The target is a DinB family protein from Bacillales.

Target sequence: MLLRHLLATLAYRATQAFSNAPSNFPELVIGKDVRTPIEILRHMSRVLTYAHSLLEPKDDGDNYEFSSGTWEWEVDRFYGVLEKLDQVFIESKTGDITWQQLVQGPLADAITHVGQLTMLRRMADSPVTYENFIKADIQIGKIRYLL

Starting binder sequence: QNVFADLLPDMAIEKLIEVDGKLYPFRAEMEEEDGKITVDVYSKYIKEIKDQVFGMLLNKLDTVKNFTINFYDLTPEEQ

Modelled complex:
Amino acid sequence: MLLRHLLATLAYRATQAFSNAPSNFPELVIGKDVRTPIEILRHMSRVLTYAHSLLEPKDDGDNYEFSSGTWEWEVDRFYGVLEKLDQVFIESKTGDITWQQLVQGPLADAITHVGQLTMLRRMADSPVTYENFIKADIQIGKIRYLL
Amino acid sequence: QNVFADLLPDMAIEKLIEVDGKLYPFRAEMEEEDGKITVDVYSKYIKEIKDQVFGMLLNKLDTVKNFTINFYDLTPEEQ
């Protein structure tokens, strides 16, 4: 339950970072060694996809394919990988990674990247609307949001 | 050196990666075909190094739109 709530929290907070972003936000360039917003989103999805593979290993073993797309496609992929992770958590599957490692590694990593997106929204002169997250209506199992 | 500079095609040079204070050898080859990058990683220690190597490669391939990473055990004669 706590792990699934963390996943829903990640989805909720990421959704706020996506919402009402200006059309040029995904390609915002701050500096030469700073990921653009779409690169951050892609990175989050790739790390979470790898984490999912450790919980549901495929018969083909250690082959990992990665693709990319438009901002809208990347947002959809991000929600999709979170839905797959949520299903694994419902089924209580374990694999080559423990639940503690999932929290400290890919889930914490993704939360930090949502923080980076939120900062970049301010740098794009389009700050995320304030919300008191203690009071947020975060529901276990509610992962995908319409933007 | 970064992993990409050391992973040039046709180089059979053993590289080292540190995991939990221990150094493990691996070899990797990179090819590009039809706009896709394929990275093939070979080691006796795939289980020990996979997460660290994978994280490093995701960071190095961060701007690459399409790629594949494969991990192979060196159990047969190699390669």

All structures here are computed models, and the binding outcomes are predicted from them rather than measured.

## Step 1: Two tyrosines

Does F67->Y/F71->Y in the binder weaken or strengthen predicted binding?

Result: It weakens predicted binding, so the starting design remains the current lead. Both phenylalanines sit in binder strand 4, which pairs with the target's backbone. F67 rests against target R46 and F66, and F71 against target D62 and Y64. The added hydroxyls may fit poorly there, but the variant cannot be placed reliably on the target.

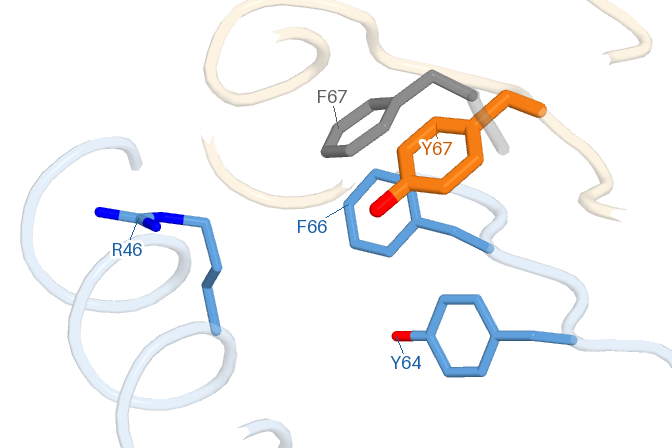
Binder F67->Y near target R46, Y64 and F66, with the old side chain gray, the new one orange and target residues blue. In every panel, a dashed line is a polar contact in that particular model; the discussion ignores those that don't recur across predictions.

## Step 2: Larger side chains

What is the expected effect of L58->W/F71->Y on binding?

Result: It is expected to diminish binding greatly. In the current lead, L58 of helix 1 lies against target R46 and F66. Tryptophan may be too bulky for that space, although the variant has no dependable bound model and the tyrosine at binder position 71 could share the blame.

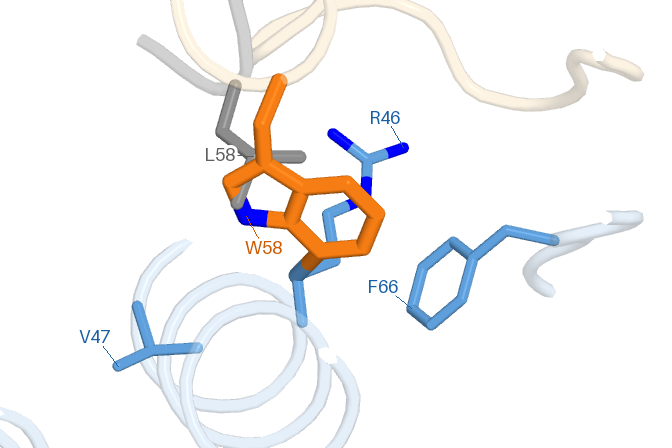
Binder L58->W beside target R46, V47 and F66.

## Step 3: Changing charges

Is D51->Q/I69->K something I'd regret ordering?

Result: Probably; predicted binding gets much worse. Binder D51 in helix 1 hydrogen-bonds to target Y50, while I69 in strand 4 pairs with the backbone of target Y64. The new contacts are uncertain. A charged lysine may be unwelcome beside this aromatic surface, but its effect cannot be separated from the glutamine's.

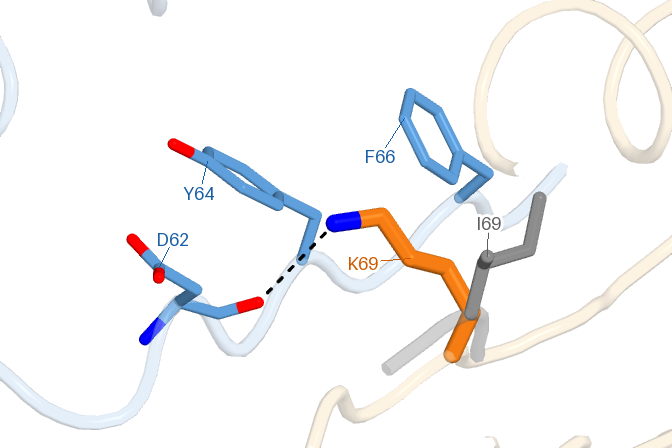
Binder I69->K with target D62, Y64 and F66.

## Step 4: Two basic residues

Is L58->K/N70->R tolerated without loss of predicted affinity?

Result: No, much of the predicted affinity is lost. Binder L58 offers a nonpolar surface to target R46 and F66, and N70 in strand 4 hydrogen-bonds to target N63. Lysine would put a positive charge near that arginine, a plausible penalty, though no trustworthy complex emerges to show it.

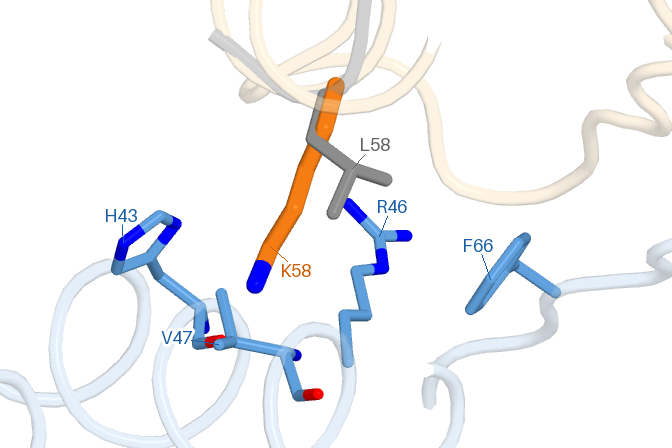
Binder L58->K, overlaid on the current lead's pose, with target H43, R46, V47 and F66.

## Step 5: Charge reversals

If the K65->E/D73->K variant were made, would it lose grip on the target?

Result: No, its grip is predicted to tighten greatly, and it becomes the current lead. Binder D73 in strand 4 has no lasting target contact, whereas K73 lies against target D60, forms a salt bridge with it and pairs with its backbone. Lysine appears to suit this acidic loop, extending the strand pairing.

In the binder's loop, E65 keeps a backbone pairing with target S68, stops packing against it and gains a hydrogen bond from its backbone to target R46. Binder D51 trades its contacts with target Y50 for a salt bridge to target K58. Either replacement could contribute to the gain.

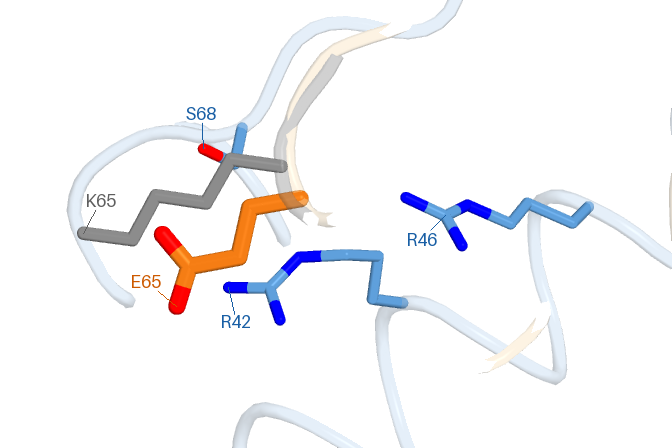
Binder K65->E near target R42, R46 and S68.

## Step 6: Two asparagines

Does F54->N/K73->N weaken or strengthen binding in the model?

Result: It weakens modelled binding sharply. Binder F54 in helix 1 nestles among target Y50, S53, Y64 and F66, while K73 engages target D60. The variant finds no convincing placement. Small, neutral asparagine probably replaces neither the ring's broad surface nor the lysine's charge.

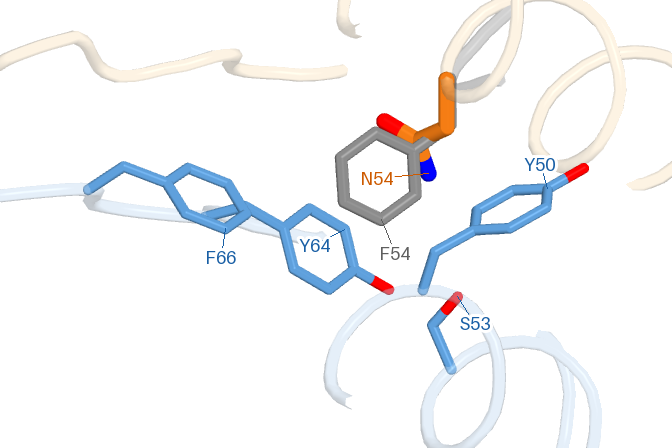
Binder F54->N, overlaid on the current lead's pose, with target Y50, S53, Y64 and F66.

## Step 7: Lysine and serine

In short, how is E65->K/T68->S expected to affect binding?

Result: It is expected to enhance binding, and both replacements enter the current lead. Binder T68 in strand 4 only grazes target N63, Y64 and E65; the smaller serine settles against target E65. The restored binder K65 keeps the backbone hydrogen bond to target R46 but loses the pairing with target S68.

Removing threonine's methyl group may ease the fit, though the contacts do not establish this. Since glutamate at binder position 65 proves dispensable, K73 looks the likelier source of the gain in step 5.

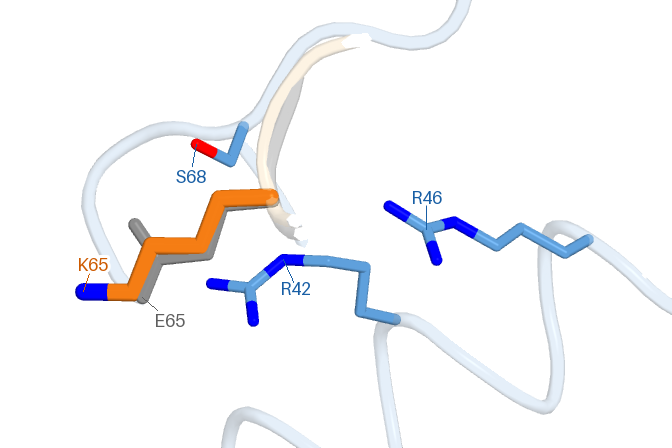
Binder E65->K beside target R42, R46 and S68.

## Step 8: A more nonpolar loop

Would I regret ordering V64->M/K65->L, binding-wise?

Result: Not really; predicted binding is about the same, and the current lead stays. Binder M64 keeps valine's backbone hydrogen bond to target R46. L65 gives up lysine's bond to that arginine and instead touches and hydrogen-bonds to target S68. These loop positions work largely through their backbones, which may explain the tolerance.

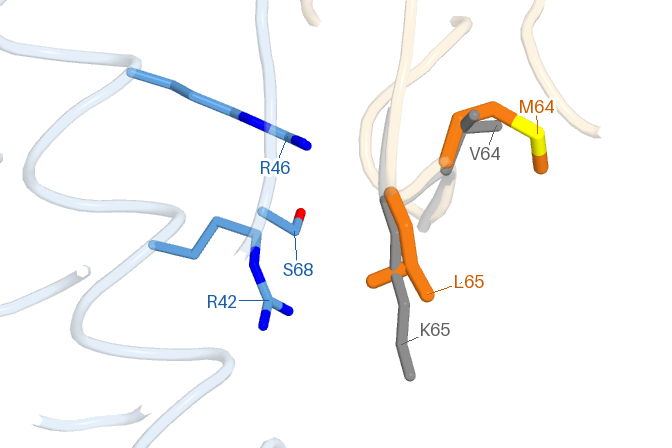
Binder V64->M/K65->L with target R42, R46 and S68.

## Step 9: Moving a lysine

Is I46->K/K73->Q tolerated without loss of computed affinity?

Result: No, computed affinity falls. Binder I46 in helix 1 touches target D60, whereas K46 forms a salt bridge with target D62. Q73 keeps none of K73's hold on target D60. The new salt bridge seems not to make up for the contacts surrendered, suggesting that the placement of positive charge matters.

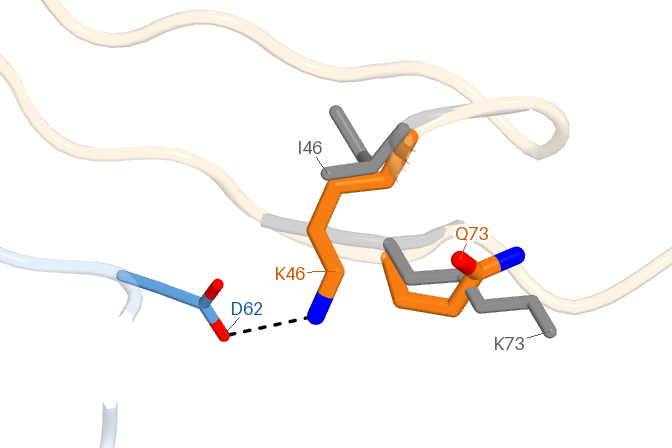
Binder I46->K/K73->Q near target D62, with the old binder overlaid on the new pose.

## Step 10: Exchanging rings

Would a binder carrying F67->H/Y72->F lose grip on the target?

Result: Yes, its predicted grip loosens considerably. Binder H67 keeps the backbone pairing and packing with target F66, but hydrogen-bonds to target R46 where phenylalanine lay against it. Position 72 in strand 4 only brushes the target with either ring. The smaller, more polar histidine is therefore the likelier cause, though binder D51 also loses its salt bridge to target K58.

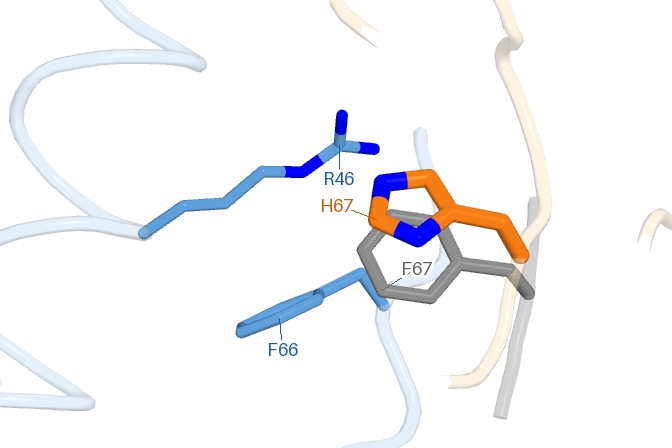
Binder F67->H beside target R46 and F66.

## Step 11: Aromatics on the helix

Is K47->W/F54->Y predicted to weaken or strengthen binding?

Result: It weakens predicted binding by a wide margin. In the current lead, K47 touches target K58 and D60, and F54 sits among the target's aromatic rings. Tryptophan removes a positive charge near an acidic residue, and tyrosine's hydroxyl may crowd the aromatic patch. Without a reliable bound structure, both explanations remain tentative.

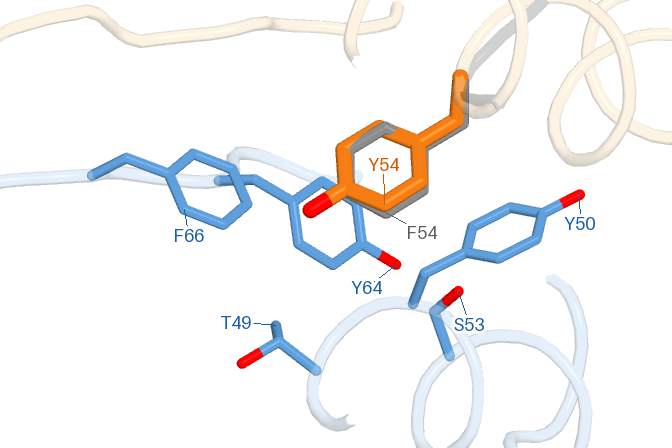
Binder F54->Y, overlaid on the current lead's pose, with target T49, Y50, S53, Y64 and F66.

## Step 12: Histidine and valine

What effect on binding should we expect from F67->H/I69->V?

Result: It is expected to diminish binding severely. Binder F67 and I69 pair with the backbones of target F66 and Y64, respectively, and the variant's position is too uncertain to tell what survives. Histidine again accompanies a large loss, as in step 10, although shortening isoleucine may add to it.

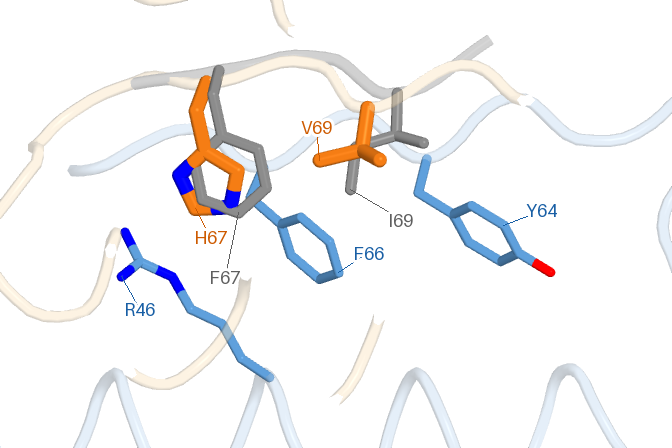
Binder F67->H/I69->V with target R46, Y64 and F66.

## Step 13: Adding bulk

Is F54->W/V64->L an order I'd come to regret?

Result: Probably; modelled binding gets far worse. Binder W54 still meets target Y50, Y64 and F66, but exchanges contact with S53 for R46. Nearby, binder D51 loses its contacts with target L54 and K58. L64 preserves the loop's backbone bond to target R46, so the likelier explanation is that the larger ring disturbs the seating of helix 1.

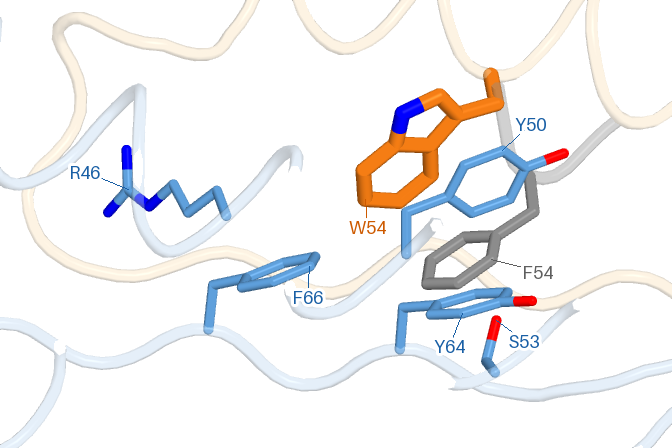
Binder F54->W among target R46, Y50, S53, Y64 and F66.

## Step 14: Alanine and leucine

Can the binder tolerate F67->A/I69->L without losing predicted affinity?

Result: No, predicted affinity drops steeply. Both positions keep their backbone pairing, and both new side chains touch target F66, but A67 no longer reaches target R46. Binder K50 also loses its hydrogen bond to target Y64. Strand pairing seems to need the support of a well-fitting side chain, which alanine may be too small to supply.

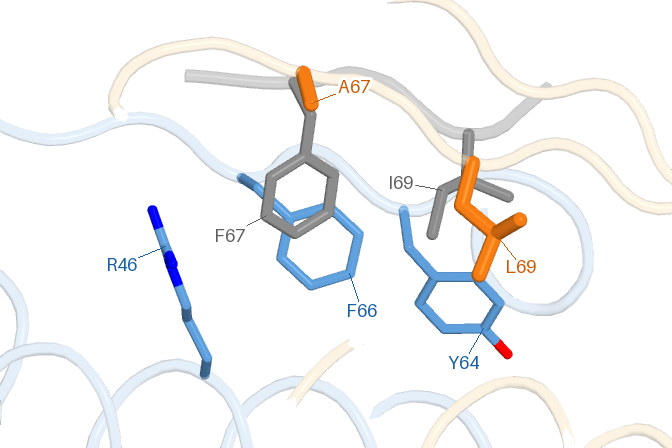
Binder F67->A/I69->L near target R46, Y64 and F66.

## Step 15: Replacing two lysines

If K50->R/K65->E were made, would its grip on the target slip?

Result: Yes, its grip is predicted to loosen. In helix 1, R50 retains lysine's salt bridge to target D62 and hydrogen bond to target Y64, but comes close to the positive charge of target K58. Binder E65 regains the backbone pairing with target S68, while K73 loses its salt bridge to target D60. Charge repulsion and that lost bridge may both contribute.

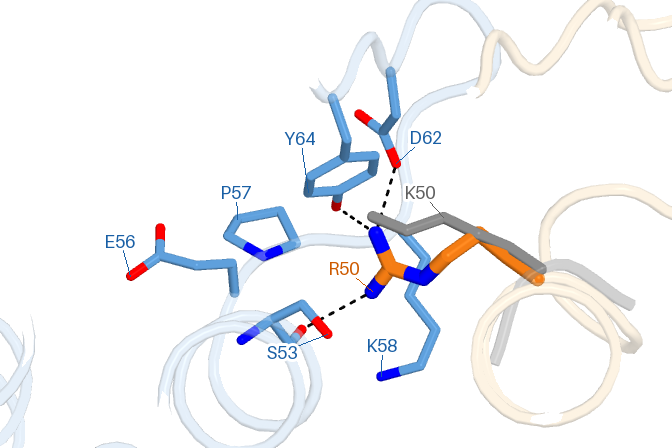
Binder K50->R with target S53, K58, D62 and Y64 among the residues drawn.

## Step 16: Where loop meets strand

Does N66->Y/F67->I strengthen or weaken computed binding?

Result: It weakens computed binding. Binder N66 hydrogen-bonds to the backbone and side chain of target S68, whereas Y66 leans on target S67 instead. I67 keeps the same partners as phenylalanine, target R46 and F66. The cost may come from the missing hydrogen bonds, from exchanging a flat ring for a branched chain, or from both.

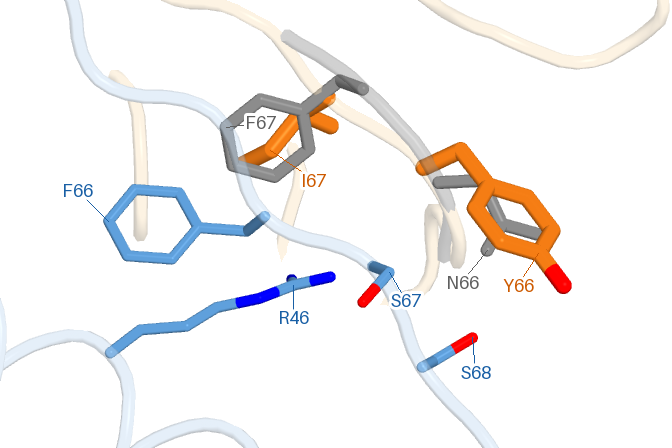
Binder N66->Y/F67->I beside target R46, F66, S67 and S68.

## Step 17: Two methionines

Briefly, what is F67->M/I69->M expected to do to binding?

Result: It is expected to diminish binding greatly. The methionines preserve the contacts with target R46, Y64 and F66, so the local contacts do not explain the loss. Farther away, binder I46 leaves target D60, and D51 shifts from target L54 and K58 toward Y50. Flexible side chains may seat the binder differently.

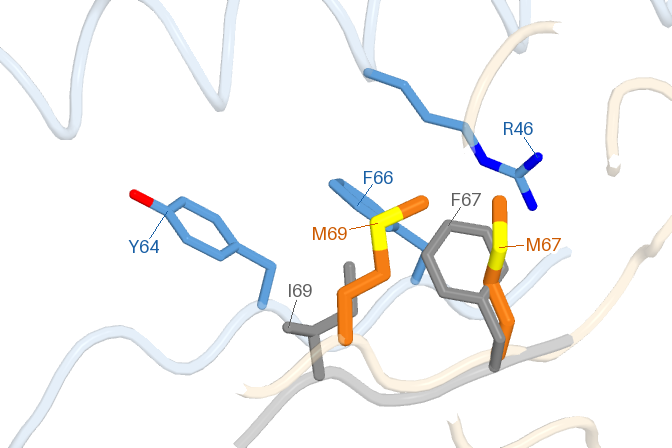
Binder F67->M/I69->M with target R46, Y64 and F66.

## What the target wants

The best design overall is the one from step 7. It differs from the start by T68->S/D73->K and is predicted to bind far better, with a confidently modelled interface.

Final binder sequence: QNVFADLLPDMAIEKLIEVDGKLYPFRAEMEEEDGKITVDVYSKYIKEIKDQVFGMLLNKLDTVKNFSINFYKLTPEEQ

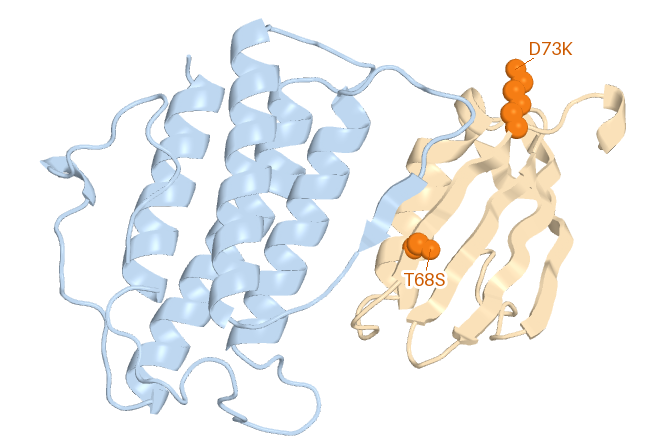
The whole final complex, with the target pale blue, the binder pale orange and the side chains from T68->S/D73->K as orange spheres.

The predictions favor a binder strand whose positions 67, 69, 71 and 73 pair with the backbone of target F66, Y64, D62 and D60. The preferred strand has lysine at 73 to meet the charge of target D60, and a small serine at 68, although neither replacement is tested alone.

They also favor closely fitted nonpolar side chains, binder F54, L58, F67 and F71, over the surface formed by target R46, Y50, Y64 and F66, with isoleucine kept at 69. Around this core, binder K50 and D51 supply complementary charges to target D62 and K58, and binder N66 hydrogen-bonds to target S68. Binder positions 64 and 65 act mainly through backbone and appear more permissive.

The predictions argue against shrinking, enlarging or adding polarity to the core, replacing the phenyl ring at binder position 67, removing the positive charge at 73, or bringing an arginine close to target K58. Because every replacement comes paired with another, the case is strongest at binder positions 54 and 67, where several different substitutes all accompany weaker predicted binding.